The starting design, a 63-residue minibinder, lay against a small secreted protein from a Sordariomycetes fungus, meeting it with its first strand, its first helix and the loops on either side of that helix.

Target sequence: MISTILYILLLQAVAQVQGVPLNVTALSSRDGISVIQCWQLAAIPEEARSAMNYDLGEMEKASWSIIQPRTTVGEAWAPRFQLTMVLNGLIRVTSPAPVPNGSSSTPSPAAGSMAAGGPEVTHTAYLMPGTVVSSMVIAADTKAVSTIRGHFTEFPSDEPTVLVQIPFQGDRAPEHKVLYDGQCRSV

Starting binder sequence: MKFEIDLSEFDPEQLKVLKKMKSYLKSSDDDDEVVITIDVDNQPDYSEEKKELIKELIEKLME

All structures were computed, and every change in binding was a model's judgment of the interface rather than a measurement. Residues numbered 70 and above belong to the target. The binder's Phe3 and Ile5 rested on target Pro156, while its Phe10, Val17 and Leu18 gathered around Met128. Further along, its Ser23 and Tyr24 engaged the target loop bearing Asp158 and Glu159. Each trial mutated the best design so far, called the parent sequence.

Trial 1 combined Glu9Pro, Ser27Gly and Ser28Asp, all in loops. Glu9 had lain against Thr124 and hydrogen-bonded to Tyr126, Ser27 had grazed Arg70, and Ser28 had hydrogen-bonded to Asp158. Predicted affinity decreased sharply, and the model could not place the binder with confidence. Proline may have constrained the loop, or the new aspartate may have repelled Asp158.

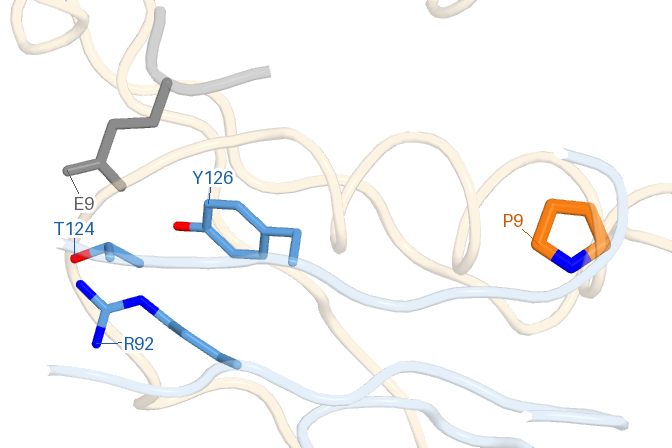
Glu9Pro overlaid on the parent's pose near Arg92, Thr124 and Tyr126, with the old side chain gray, the new one orange and target residues blue. Each close-up shows one of several predicted models, with close polar atoms joined by dashes; the text follows the consensus of the predictions, so the two can differ.

Trial 2 paired Met1Ser with Glu9Tyr, replacing the methionine that rested on Thr72 and the glutamate beside Tyr126. The variant was far less likely to bind, by the model, and had no reliable pose. Either the lost methionine contact or a bulky ring at position 9 could have been responsible.

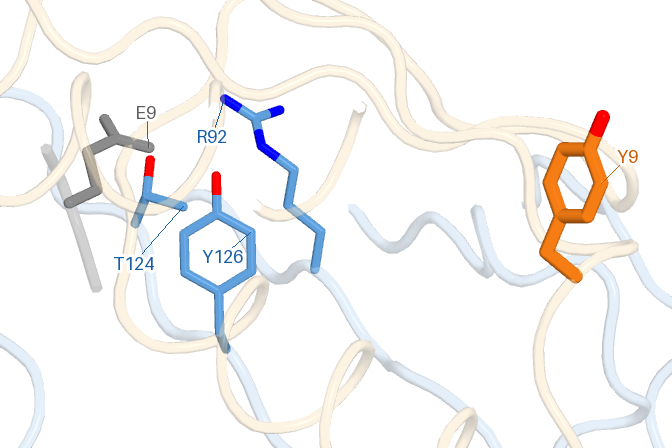
Glu9Tyr overlaid on the parent's pose near Thr124 and Tyr126.

Trial 3 introduced Ile5Asp, Glu9Phe and Tyr24Ile. Besides the glutamate, this removed an isoleucine lying on Pro156 and a tyrosine that hydrogen-bonded to Asn88 and the Gly89 backbone. Predicted affinity decreased steeply, leaving no dependable pose. Aspartate probably suited the nonpolar proline ring poorly, and isoleucine lacked the tyrosine's hydrogen-bonding hydroxyl.

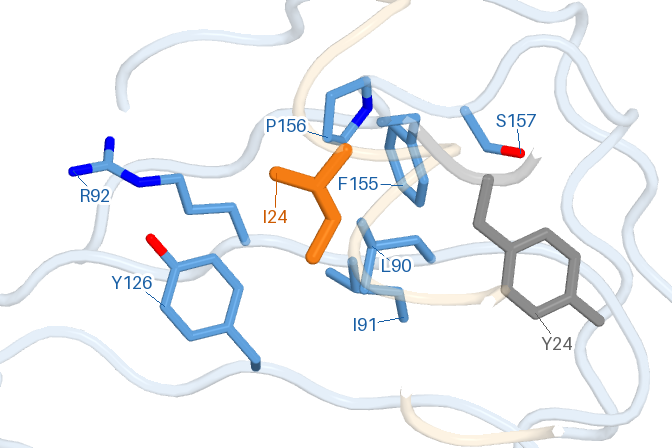
Tyr24Ile overlaid on the parent's pose near Leu90, Pro156 and Ser157.

In trial 4, Glu13Arg accompanied Ser23Glu. The helical Glu13 had hydrogen-bonded to the Val132 backbone, and Ser23 had bonded to Asp158 and Glu159. Binding became much less likely, by the model, which found no convincing placement. Reversing the charge at 13 may have broken its bond, while glutamate at 23 would have faced acidic neighbors.

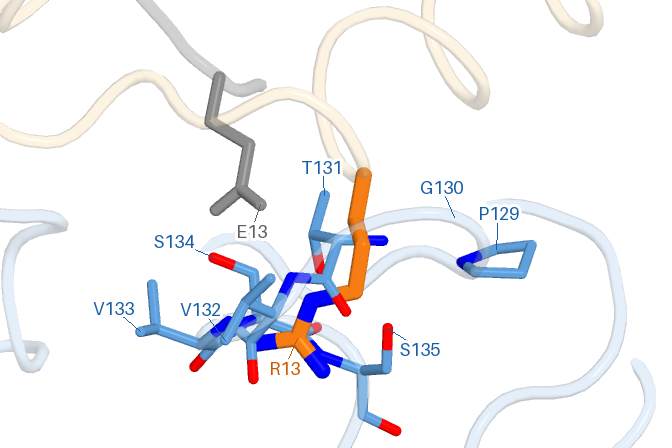
Glu13Arg overlaid on the parent's pose near Thr131, Val132 and Val133.

Trial 5 brought together Glu9Leu, Met21Arg and Asp39Asn. Of these loop residues, only Glu9, against Thr124 and Tyr126, had steadily touched the target. Predicted affinity increased greatly, and the variant became the parent sequence. Leu9 lay on the same residues without the hydrogen bond, Arg21 bonded to Asn88 and formed a salt bridge with Glu159, and Asn39 stayed clear. The binder's Asp6 also gained a backbone hydrogen bond to Tyr126. A nonpolar chain beside the tyrosine and a positive charge beside the acidic loop both plausibly helped, though neither was tested alone.

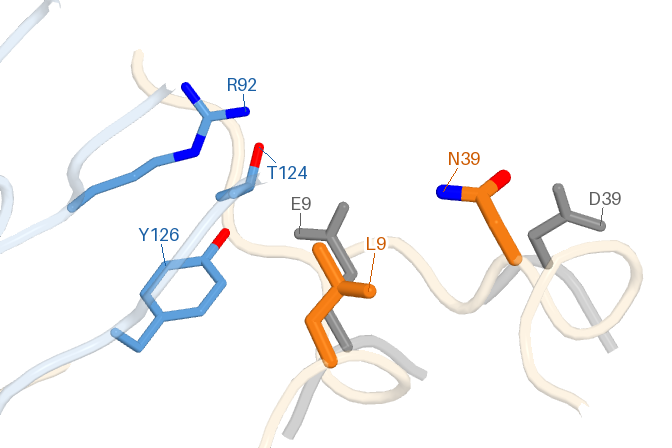
Glu9Leu and Asp39Asn, with target Arg92, Thr124 and Tyr126.

Trial 6 changed two residues without steady target contacts, through Lys19Leu in the first helix and Gln43Asp in a loop. The design was more likely to bind, by the model, and both mutations were carried forward in the new parent sequence. Neither new side chain engaged the target, although the backbones of Leu25 and Ser27 gained hydrogen bonds to Arg70 and Asp158, respectively. The contacts offered no direct explanation.

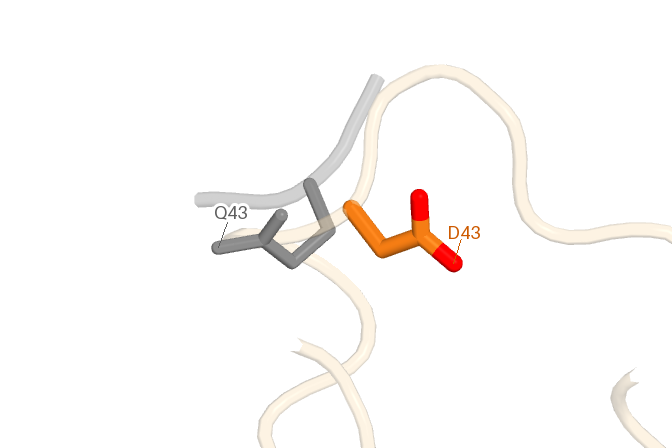
Gln43Asp, with no target residue near enough to be drawn.

Trial 7 tested Leu9Trp and Leu18Val, replacing the leucines on Thr124 and Tyr126 and on Met128, respectively. Predicted affinity decreased markedly. Trp9 reached additionally to His123, and Val18 still met Met128, but the binder's Phe3 lost Thr71 and Glu154. The large indole may have displaced the first strand, or valine, which favors helices less than leucine does, may have unsettled the helix.

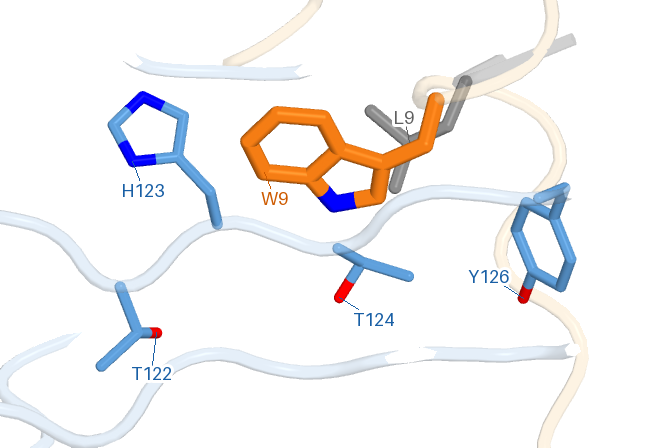
Leu9Trp beside target His123, Thr124 and Tyr126.

Trial 8 comprised Met1Leu, Asp11Glu and Val17Leu. Met1 no longer had a steady contact, Asp11 had hydrogen-bonded to Ser186, and Val17 had covered Met128 and Gly130. By the model, this variant was less likely to bind. Leu1 brushed Thr72, Glu11 kept Ser186 and reached Arg185, and Leu17 retained the valine's partners. These contacts did not account for the decline.

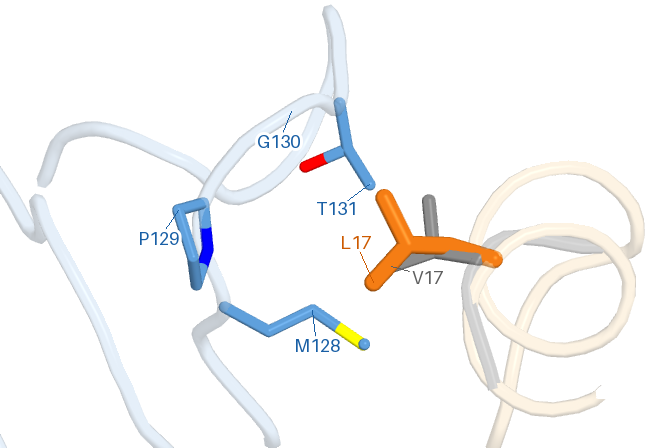
Val17Leu beside target Met128 and Gly130.

Trial 9 joined Phe10Tyr, Glu13Pro and Leu25Ile. Phe10 had sat on Tyr126 and Met128, Glu13 against Thr131 and Val132, and the Leu25 backbone had bonded to Arg70. A large decrease in predicted affinity followed. Tyr10 kept its partners, but Pro13 traded its own for Ser186, and Ile25 lost the bond and only skimmed Leu90. Proline could not replace the glutamate's bond to Val132, one plausible cause among several.

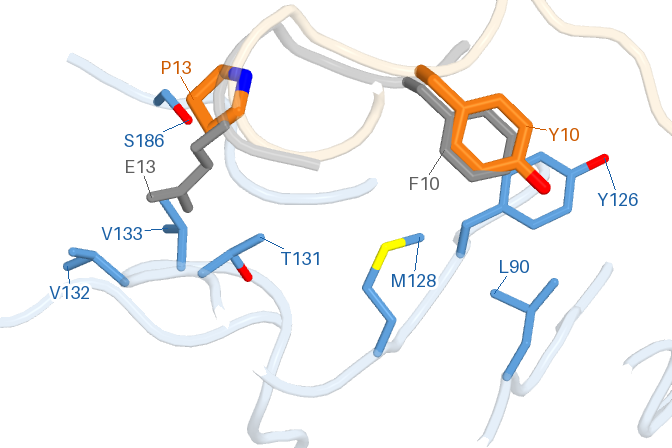
Glu13Pro and Phe10Tyr near target Tyr126, Met128, Val132 and Ser186.

Trial 10 placed charges in both strands with Ile5Lys and Val34Asp. Ile5 had bridged Tyr126 and Pro156, while Val34 had lightly touched Arg70 and Pro156. The result was far less likely to bind, by the model. Asp34 formed a salt bridge with Arg70, but Lys5 approached that same positive charge and left Tyr126. The first strand also lost its backbone bonds to Arg92 and Tyr126, suggesting that the new salt bridge could not compensate for a loosened strand.

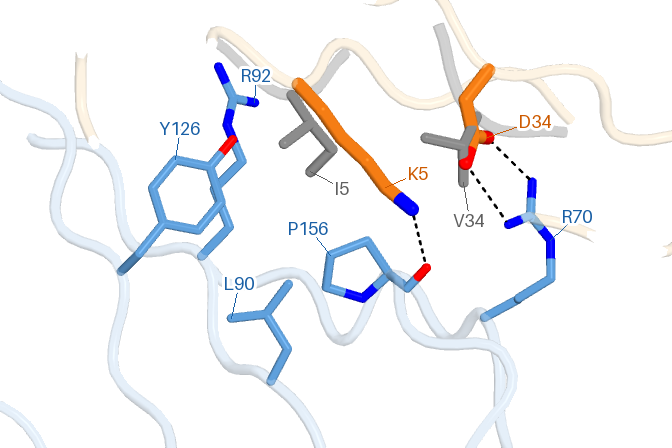
Ile5Lys and Val34Asp near target Arg70, Tyr126 and Pro156.

Trial 11 consisted of Leu9Thr, Leu25Ile and Lys26Arg. Leu9 had covered Thr124 and Tyr126, Leu25 had bonded to Arg70, and Lys26 had grazed Arg70 and Asp158. Predicted affinity decreased substantially. Thr9 made only glancing contact with Tyr126, Arg26 likewise with Asp158, and Ile25 again lacked the backbone bond. Threonine was probably too short, and isoleucine's branching close to the backbone may have reshaped the loop.

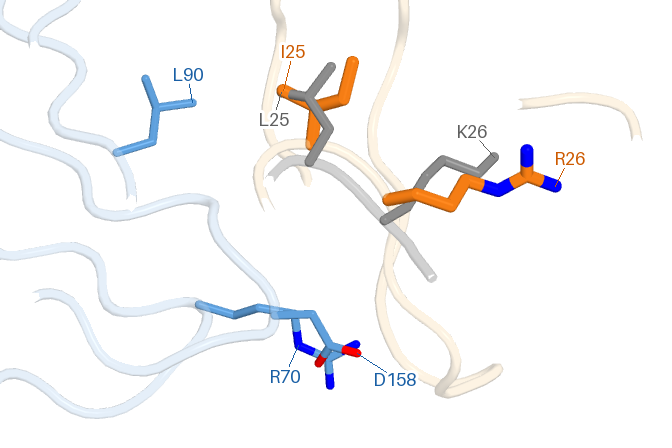
Leu25Ile and Lys26Arg near target Arg70, Leu90 and Asp158.

Trial 12 applied Leu25Asn and Ser27Glu to that loop, where Leu25 had held Arg70 and Ser27 had bonded to Asp158 through backbone and side chain. The model rated binding much less likely. The Asn25 backbone bonded to Asp158 instead, Glu27 had no steady contact, and the binder's Arg21 lost Asn88. Repulsion between glutamate and Asp158 may have helped rearrange the loop.

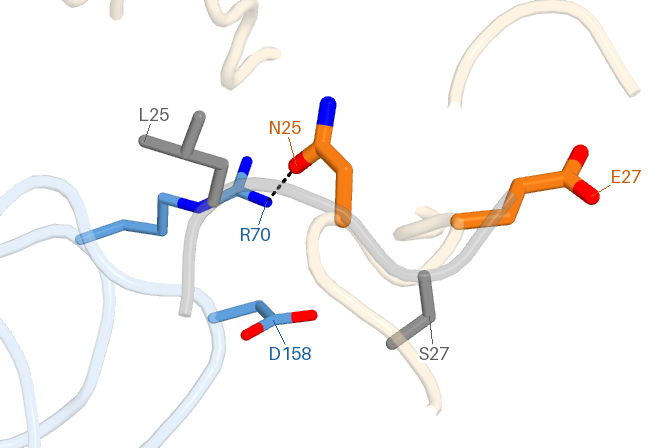
Leu25Asn and Ser27Glu near target Arg70 and Asp158, with the old binder overlaid on the new pose.

Trial 13 combined Ile5Met, Phe10Trp and Arg21Asn. Ile5 and Phe10 had flanked Tyr126, and Arg21 had engaged Asn88 and Glu159. Predicted affinity decreased by a wide margin. Met5 and Trp10 both extended to Leu90, but Asn21 lost the arginine's interactions, and the binder's Leu18 left Met128. The missing salt bridge and crowding by the longer side chains were both credible causes.

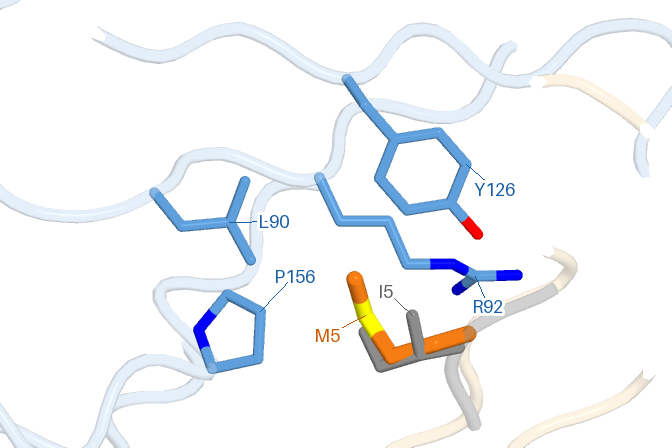
Ile5Met among target Leu90, Tyr126 and Pro156.

Trial 14 paired Phe10Trp, at the ring lying on Tyr126 and Met128, with Val34Pro, at the second-strand valine that skimmed Arg70 and Pro156. This design was far less likely to bind, by the model. Pro34 kept those light contacts, while Trp10 again reached Leu90 and Leu18 again left Met128. The recurrence suggested that tryptophan disturbed the nonpolar cluster, although proline could also have weakened the strand.

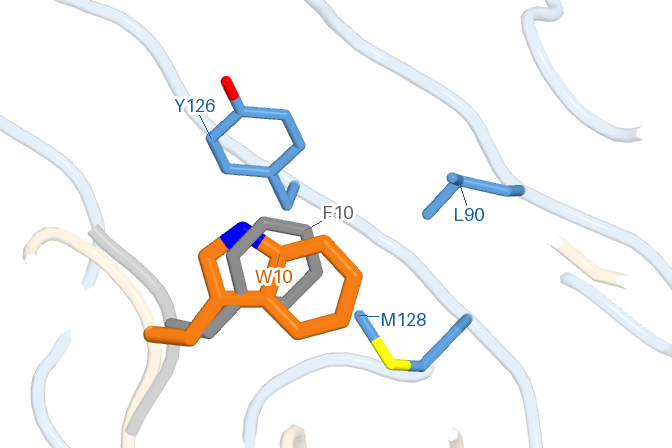
Phe10Trp beside target Leu90, Tyr126 and Met128.

Trial 15 made the mutations Glu4Ala and Val17Phe. The Glu4 backbone had bonded to Arg92, and Val17 had lain over Met128 and Gly130. Predicted affinity decreased. Ala4 preserved the bond and Phe17 added Pro129, but the binder's Ser23 and Ser27 lost backbone bonds to the acidic loop. Taken with the earlier leucine, this hinted that extra bulk at 17 was unhelpful.

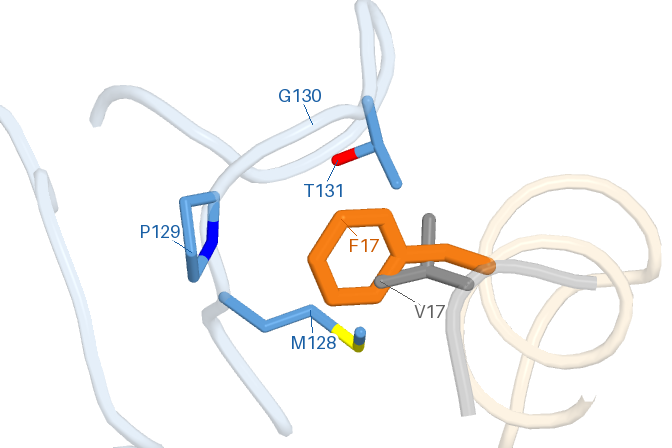
Val17Phe beside target Met128, Pro129 and Gly130.

Trial 16 added hydroxyl groups through Phe3Tyr and Phe10Tyr. Phe3 had nestled among Arg70, Thr71, Glu154 and Pro156, and Phe10 against Tyr126 and Met128. By the model, binding was much less likely, and no trustworthy pose emerged. One or both sites may have lacked room or a hydrogen-bonding partner for the hydroxyl.

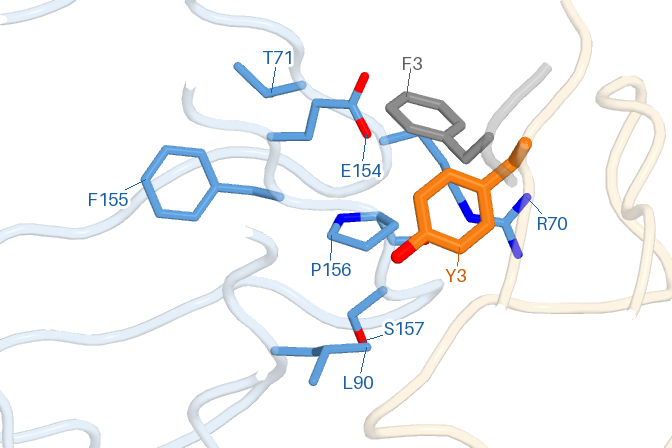
Phe3Tyr overlaid on the parent's pose near Arg70, Thr71, Glu154 and Pro156.

Trial 17 altered the first strand with Ile5Trp and Asp6Leu. Ile5 had fitted against Tyr126 and Pro156, and the Asp6 backbone had bonded to Tyr126. Predicted affinity decreased heavily, and the binder's placement became uncertain. Since aspartate, lysine and methionine at 5 had also appeared in poorer variants, that site seemed to prefer a compact nonpolar side chain.

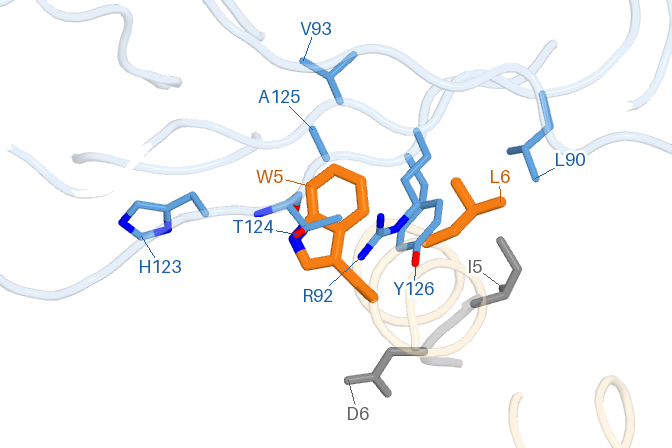
Ile5Trp and Asp6Leu overlaid on the parent's pose near Leu90, Arg92 and Tyr126.

The best design overall came from trial 6 and carried Glu9Leu, Lys19Leu, Met21Arg, Asp39Asn and Gln43Asp. Its interface was confidently modelled, and its predicted affinity was far above that of the starting design.

Final binder sequence: MKFEIDLSLFDPEQLKVLLKRKSYLKSSDDDDEVVITINVDNDPDYSEEKKELIKELIEKLME

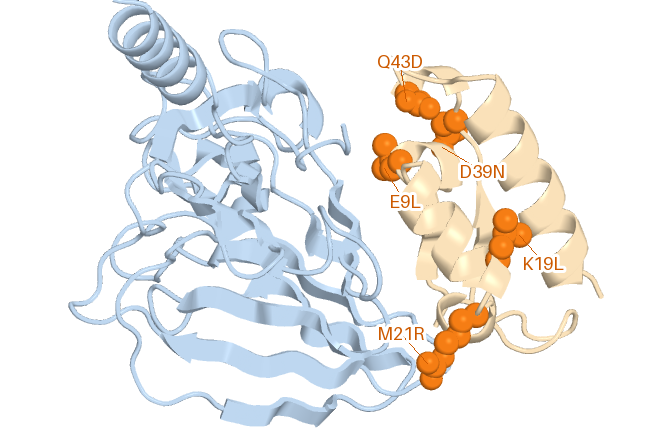
The final complex, with the target pale blue, the binder pale orange and side chains that differ from the start as orange spheres.

Because mutations always came in groups, the preferences at individual positions remained inferences. The predictions favored closely fitted nonpolar side chains on the binder: Phe3 and Ile5 over target Pro156, Leu9 against Thr124 and Tyr126, and Phe10, Val17 and Leu18 around Met128. They also favored polar partners nearby, with Glu13 bonding to Val132, Arg21 pairing with Glu159, Tyr24 bonding to Asn88, and small serines at 23 and 27 against the acidic loop. The preferred backbone bonded to Arg92 and Tyr126 from the first strand, and to Arg70 from Leu25. The predictions argued against charge at 5, larger side chains at 3, 5, 10 and 17, aromatic rings at 9, proline in the helix or strands, and additional acidic side chains facing Asp158 and Glu159.